# Editing a minibinder against thioredoxin TrxB1_1

The target is thioredoxin TrxB1_1 from Actinomycetes.

Target sequence: MPTVSLNHDTFESTVTDNSLVLVDFWASYCRPCHAFAPTYERSAQTHPDVVHAKVDTQTEPALAAAAGVRSIPTVMAFRDGVLVITSPVPCPRPSSKT

Starting binder: DDEIERELERYVRLADEHFEKKGGSRIIRFFYENLLKAMERGSREEKAEYLAQLKALWRALQQ

Co-folded model of the target and the binder:
């Protein structure tokens, strides 16, 4: 399954309408984000029952701030609409599932 | 631990009053309500992290 980009208009509905959603907070200037991206895309292909979403923190700074993002890349997991995991992604081979 | 619990309750009250009187960003409200739900399910050792998140949301509401 392809990853899906979210913005402030689509974030809430995507997270609440799906049972398990991962969200990768990233930015184009962030080299560790680009190093992580292939792992995240592979996870999306391996786990089609999990929504793999992305948020560009440059175009959605208020969304990132409200989410409490302190570093990028960071992956958040939502289960049944509730944030259950926040995991800053350590360089270079982080798991998108934690 | 009792201090963290009291601060959590205080910030929850402040946030609830803010949303009632002034409204606020939909996305900040979403994460606030999400945090409340997470706290209902979370362990005791996570309370300090919840407080830090709640304080950050409160600061975002003041801007």
């Amino acid at each position: 399954m392809p990853t899906v980009s979210l913005n402030h208009d689509t974030f809430e509905s995507t997270v609440t309408d799906n049972s398990l959603v991962l969200v990768d907070f990233w930015a184009s200037y962030c080299r560790p984000c680009h190093a992580f991206a292939p792992t995240y895309e592979r996870s999306a292909q391996t786990h089609p029952d999990v929504v793999h979403a992305k948020v560009d923190t440059q175009t959605e700074p208020a969304l990132a701030a409200a989410a409490g993002v302190r570093s990028i890349p960071t992956v958040m997991a939502f289960r049944d609409g509730v944030l259950v995991i926040t995991s800053p992604v350590p360089c270079p081979r982080p798991s998108s599932k934690t | 631990d009792d201090e963290i619990e009291r601060e959590l309750e205080r910030y929850v009250r402040l946030a609830d009053e803010h949303f009632e009187k002034k409204g606020g960003s939909r996305i900040i409200r979403f994460f606030y309500e999400n945090l409340l739900k997470a706290m209902e399910r979370g362990s005791r050792e996570e309370k300090a992290e919840y407080l830090a998140q709640l304080k950050a949301l409160w600061r975002a509401l003041q801007q």

All structures and binding outcomes here are computed predictions, not measurements.

## Design 1

With F30R, N34W and A38I in the binder's second helix, is predicted binding stronger or weaker?

Result: Weaker. In the starting binder, F30 rests against target F11, E12 and V15, N34 hydrogen-bonds to the backbone of target G81 and L83, and A38 grazes target V82 and L83. The variant cannot be placed reliably on the target, and no single edit can be blamed. The starting binder remains the running best.

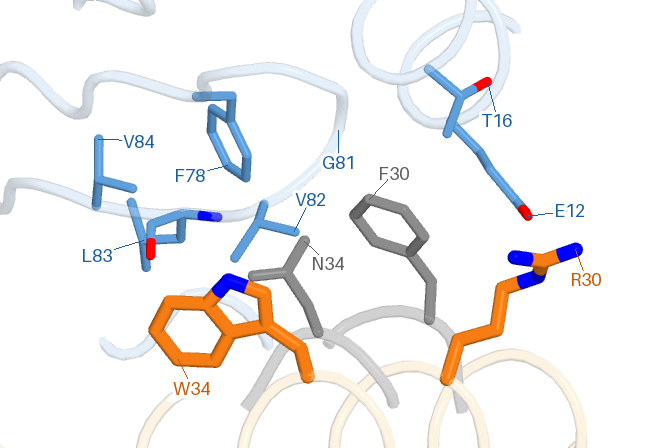
N34W and F30R, overlaid on the earlier pose near target E12, G81 and L83, with old side chains gray, new ones orange and target residues blue. Throughout, dashed lines are the polar contacts of just the one model drawn; only those that persist from model to model count as bonds in the text.

## Design 2

How does L57Y look for binding?

Result: Poor; predicted binding deteriorates. Binder L57, in the third helix, lies against target A66. Tyrosine may be too large or polar for that spot, though its placement is uncertain.

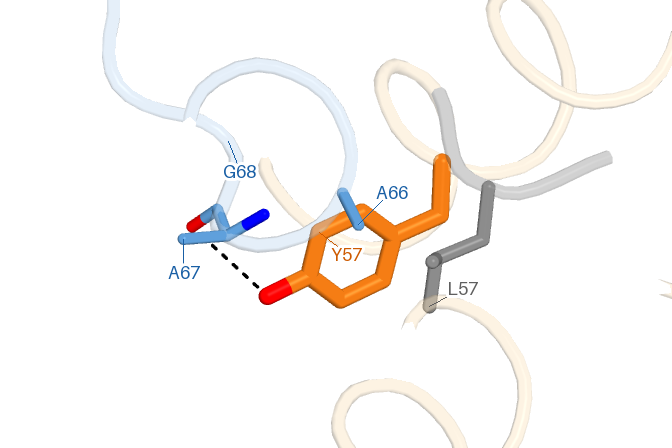
L57Y beside target A66, A67 and G68.

## Design 3

Would I28L, F30E, F31H and L57E strengthen the binder's grip?

Result: No, they weaken the predicted grip. Binder F31, in the second helix, sits among target F11, L63, A66, A67 and F78, while binder I28 just brushes A66. No dependable binding arrangement emerges. Putting polar or charged groups at positions 30, 31 and 57 plausibly spoils the match to this greasy surface.

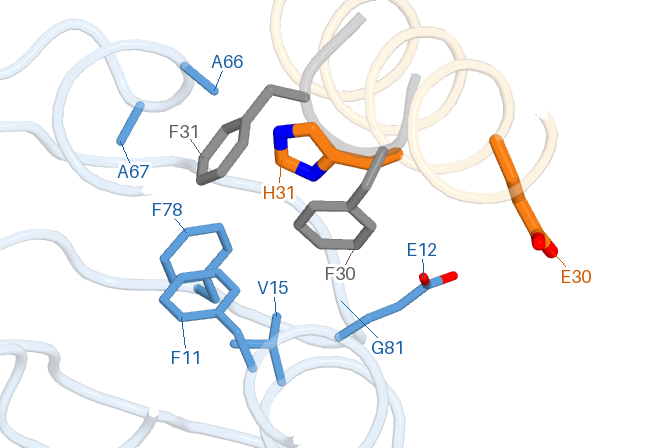
F31H and F30E, overlaid on the earlier pose near target F11, E12, A66 and F78.

## Design 4

Pick the word for the F30H variant's predicted binding: stronger or weaker?

Result: Weaker. Histidine keeps a ring, but a smaller, more polar one, which may cover target F11 and V15 less well than phenylalanine does. Its own contacts are unresolved.

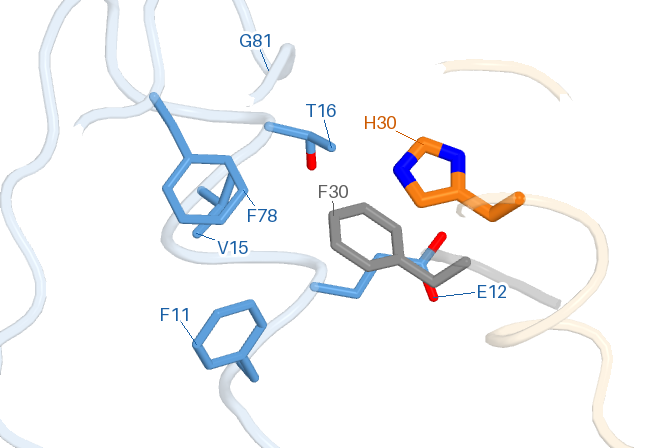
F30H, overlaid on the earlier pose near target F11, E12 and V15.

## Design 5

How do I27A, I28M, F31Y and L57A look for binding?

Result: Poor; modelled binding declines. Binder I27, in the second helix, meets target F11, L63 and A66, and binder L57 also reaches A66. The alanines probably remove useful nonpolar surface, but the edits come together and leave the complex uncertain.

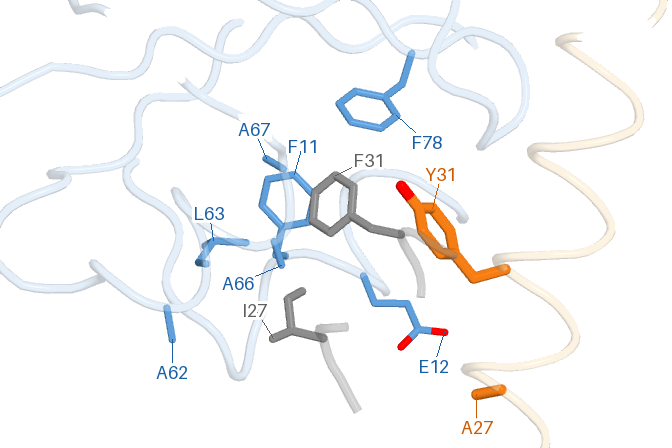
F31Y and I27A, overlaid on the earlier pose near target F11, L63 and A66.

## Design 6

Would F30R alone strengthen the grip?

Result: No, it is predicted to weaken it. This edit is unfavorable even without its partners from design 1. Arginine might seem a match for target E12, but no trustworthy structure supports that pairing, and the ring against target F11 and V15 is gone.

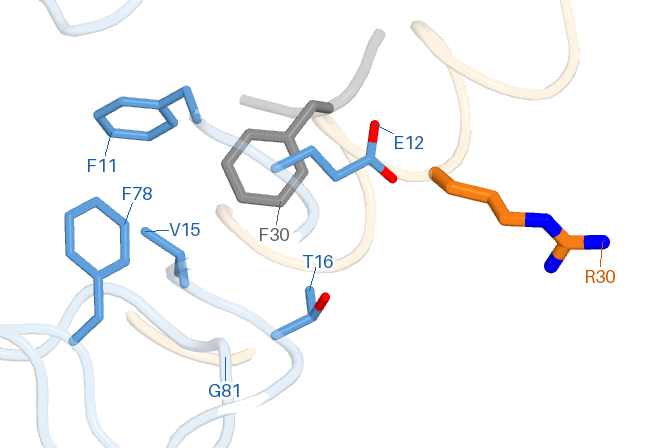
F30R, overlaid on the earlier pose near target F11, E12 and V15.

## Design 7

Is the Q53L variant's predicted binding stronger or weaker?

Result: Weaker. Binder Q53, in the third helix, has no lasting contact with the target, and the leucine variant has no reliable placement. The contacts do not explain this loss.

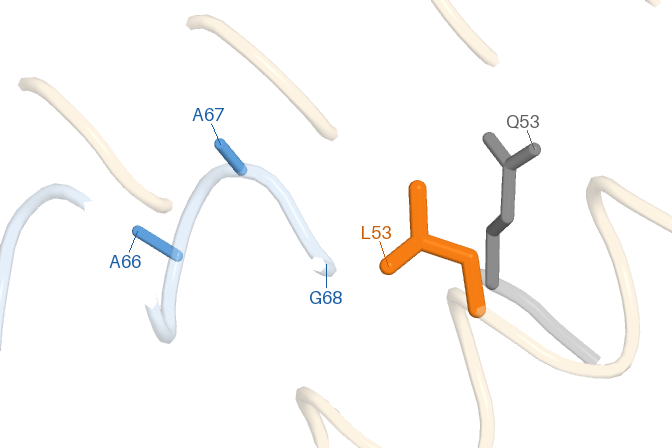
Q53L, overlaid on the earlier pose near target A66, A67 and G68.

## Design 8

How do F30K, A38Y and E49W look for binding?

Result: Poor; computed binding worsens. The binder gives up its F30 ring and the salt bridge from E49, in its third helix, to target R70, while adding bulk near target V82. With the new geometry unclear, any of these could contribute.

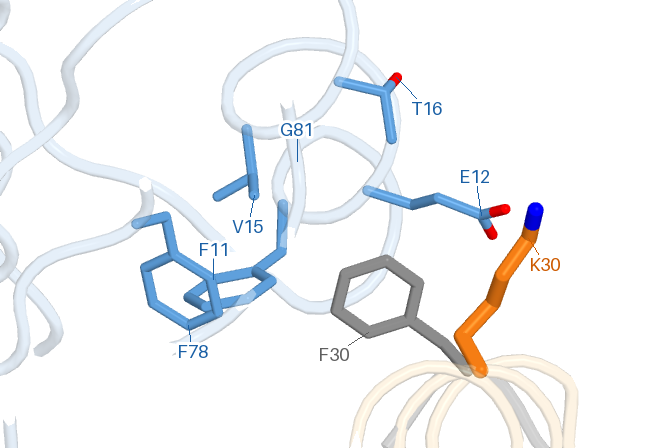
F30K, overlaid on the earlier pose near target F11, E12 and V15.

## Design 9

Would F30L tighten the binder's hold?

Result: No, the predicted hold loosens. Leucine is nonpolar, yet this variant also fails to settle convincingly. Greasiness alone seems insufficient beside target F11 and V15, where phenylalanine's size and flat face may matter.

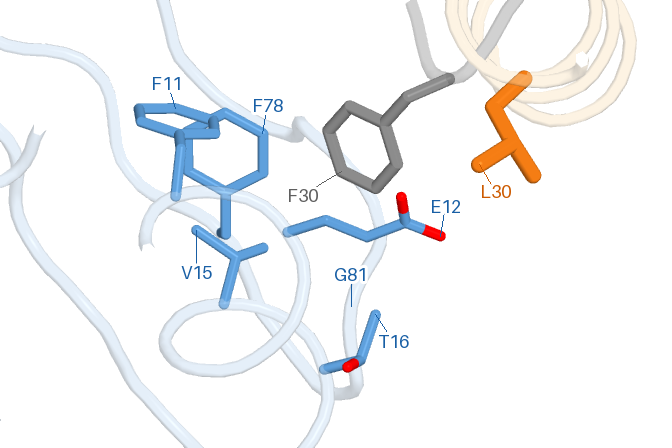
F30L, overlaid on the earlier pose near target F11, E12 and V15.

## Design 10

Which word fits the F31Y variant's predicted binding: stronger or weaker?

Result: Weaker. Tyrosine adds only a hydroxyl to the ring that nestles among target F11, L63, A66, A67 and F78. Burying that group without a hydrogen-bond partner could be costly, although the variant's structure is too uncertain to confirm it.

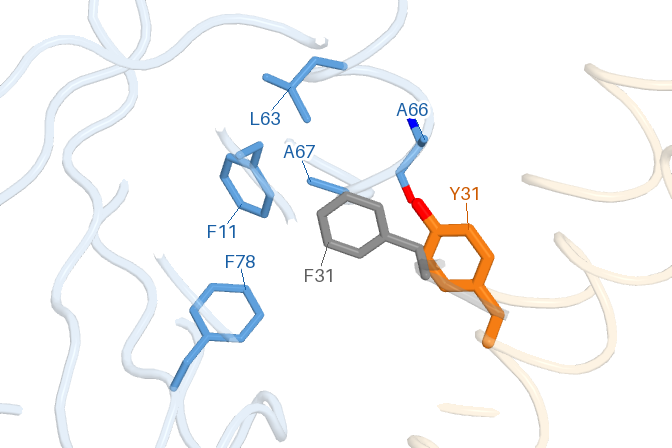
F31Y, overlaid on the earlier pose near target F11, L63, A67 and F78.

## Design 11

How do F30V, N34H and K37V look for binding?

Result: Poor; expected binding falls. The binder loses the F30 ring, the N34 amide suited to the target's backbone, and the long K37 side chain lying against target V82. No clear interface emerges, and the effects cannot be separated.

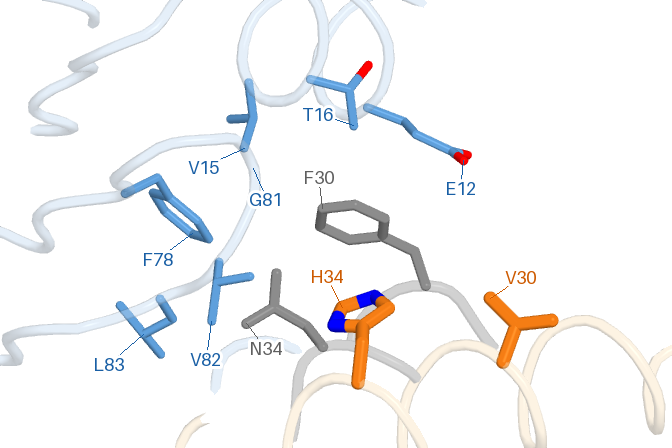
N34H and F30V, overlaid on the earlier pose near target V15, G81 and L83.

## Design 12

Would R41Y strengthen the grip?

Result: No, predicted binding stays roughly where it was. Binder R41, in the second helix, only skims target R79 and V82, and tyrosine finds no consistent partner, suggesting a peripheral position. Binder F30 also loses contact with target V15. The starting binder is still the running best.

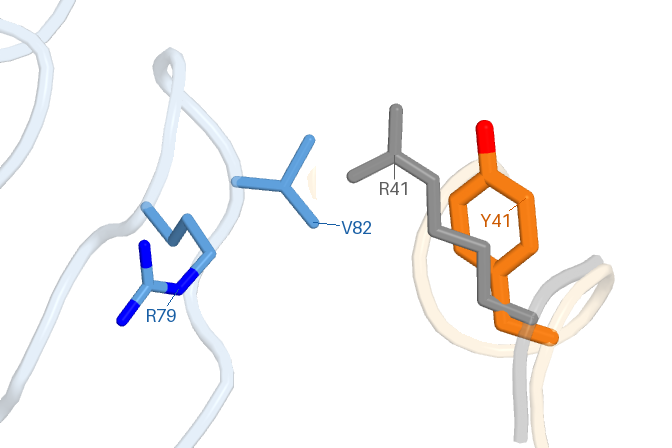
R41Y near target R79 and V82.

## Design 13

With D2P, K37R and K55I, is predicted binding stronger or weaker?

Result: Weaker. Binder D2 and K55, in the first and third helices, make no persistent target contact, while K37 meets target V82. The variant's placement is doubtful, and the contacts offer no clear cause.

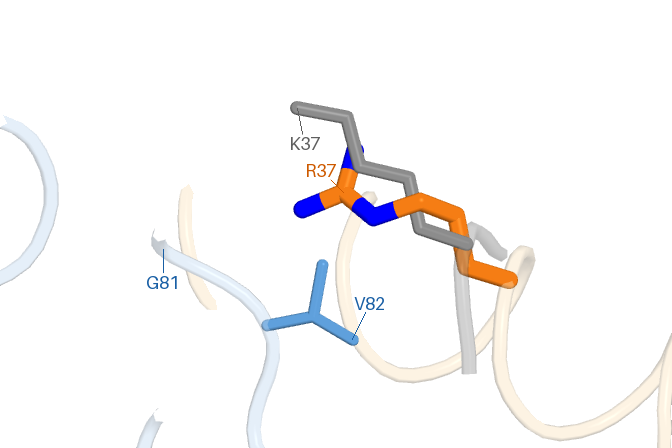
K37R near target G81 and V82.

## Design 14

How do E33R, K37R, R41E and E46R look for binding?

Result: Promising: predicted binding improves. Binder R37 keeps the contact with target V82, E41 grazes that same valine, and R46, in a loop, newly brushes target V84. Position 33 has no steady partner before or after, and binder N34 loses its packing against target L83.

These small shifts hardly explain the gain. The redistributed charge may help, but no edit is isolated, and K37R also appears in the weaker design 13. All four edits enter the new running best.

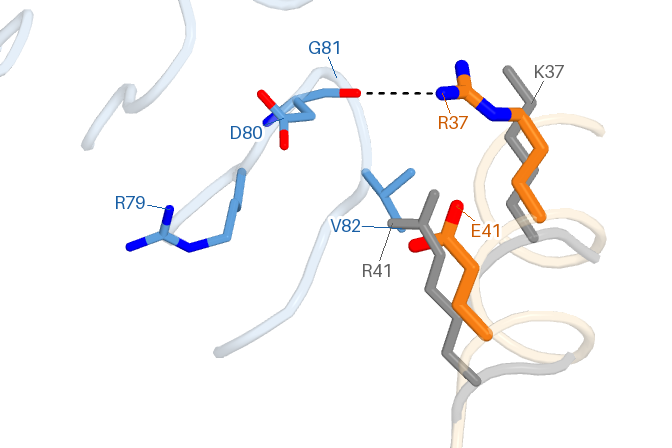
K37R and R41E near target R79, D80 and V82.

## Design 15

Would Q53L strengthen the grip of this running best?

Result: Yes, it strengthens predicted binding. Where glutamine has no regular contact, leucine lightly meets target A67, G68 and L83, and binder N34 gains contact with target F78. The same edit is unfavorable in design 7, so its value appears to depend on the edits from design 14, perhaps through how the binder sits. Q53L carries forward.

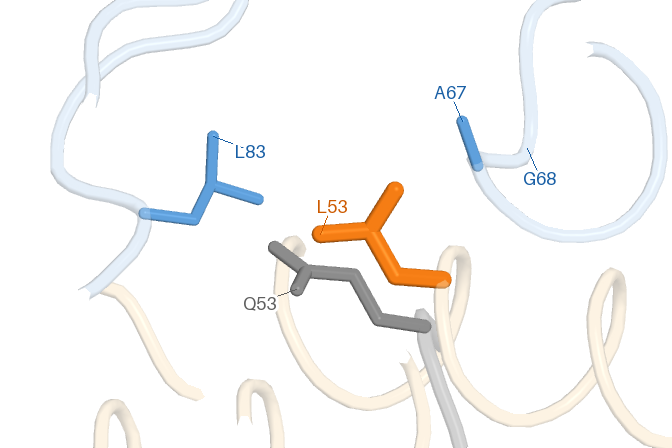
Q53L beside target A67, G68 and L83.

## Design 16

Pick the word for the A52R variant's predicted binding: stronger or weaker?

Result: Stronger. Binder A52, in the third helix, does not engage the target. The longer arginine hydrogen-bonds to the backbone of target G68 and lies along target R70. These gains apparently outweigh both the closeness of two positive charges and the lost contact between binder F31 and target F78. A52R joins the running best.

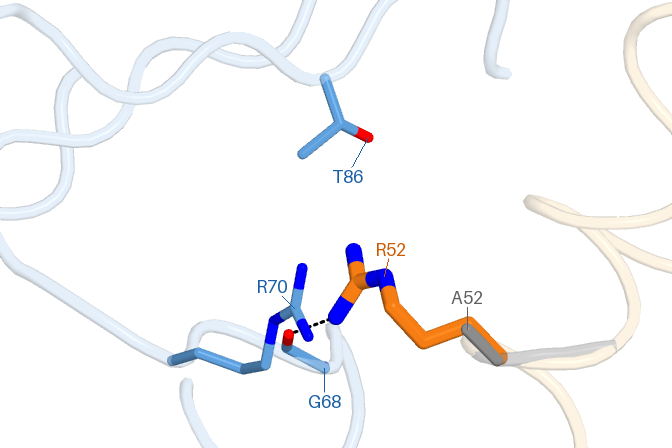
A52R with target G68, R70 and T86.

## Design 17

How do L8I, E49M and W58Y look for binding?

Result: Promising: modelled binding improves. By now binder E49 only grazes target T86, without its original salt bridge. Methionine settles against target I85 and T86, and binder L53 also gains contact with T86. A flexible nonpolar chain plausibly suits this strand. Binder positions 8 and 58 make no sustained target contact before or after, but could contribute indirectly. All three edits are kept.

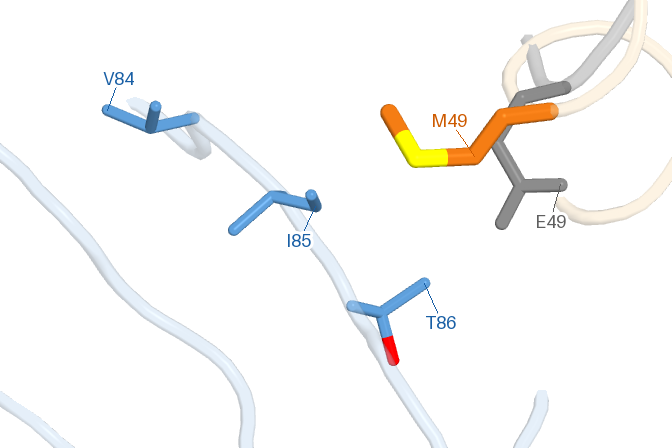
E49M beside target V84, I85 and T86.

## Design 18

Would S43P strengthen the binder's hold?

Result: No, predicted binding is about the same. Neither serine nor proline engages the target from this binder loop. Elsewhere, binder R33 gains a salt bridge with target E12, binder Y50 a hydrogen bond to the backbone of target L83, and binder L53 a contact with target G68. These additions bring no clear benefit, and S43P is not kept.

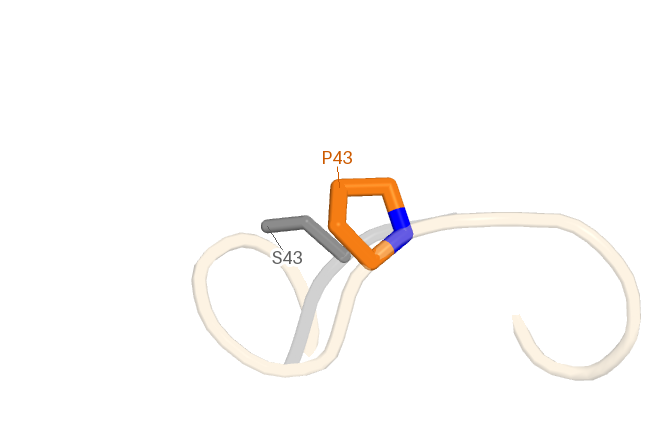
S43P, with no target residue close enough to be drawn.

## The final design and what the target wants

Design 17 is the overall best, predicted to bind far better than the start. It carries L8I, E33R, K37R, R41E, E46R, E49M, A52R, Q53L and W58Y.

Final binder: DDEIEREIERYVRLADEHFEKKGGSRIIRFFYRNLLRAMEEGSRERKAMYLRLLKALYRALQQ

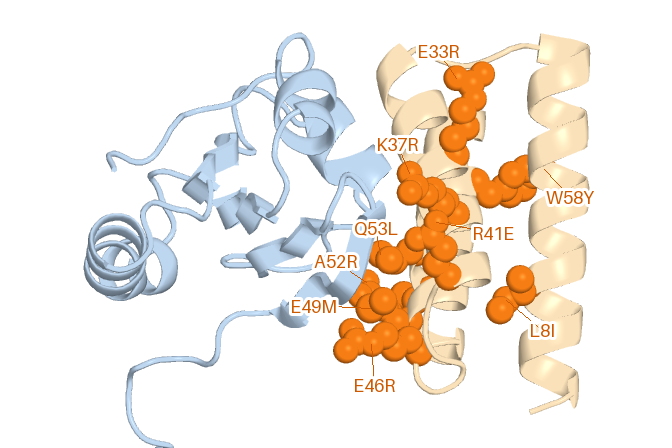
The final complex, with the target pale blue, the binder pale orange and side chains that differ from the start as orange spheres.

The predictions favor a nonpolar core of binder I27, F30 and F31 over the target patch formed by F11, V15, L63, A66 and A67. Beside it, binder N34 supplies an amide for the backbone of target G81 and L83, and the long binder R37 rests on target V82.

Around that core, they favor arginine at binder position 52, reaching the backbone of target G68, and nonpolar M49 and L53 against the target's I85–T86 stretch, with leucine helping only after the charge edits. In the final model, binder R46 also hydrogen-bonds to the backbone of target V84, and binder A60 meets target A65.

The predictions argue against histidine, arginine or leucine at binder position 30, and against tyrosine at 31 or 57. Above all, they favor keeping both core phenylalanines, where even similar side chains fare worse.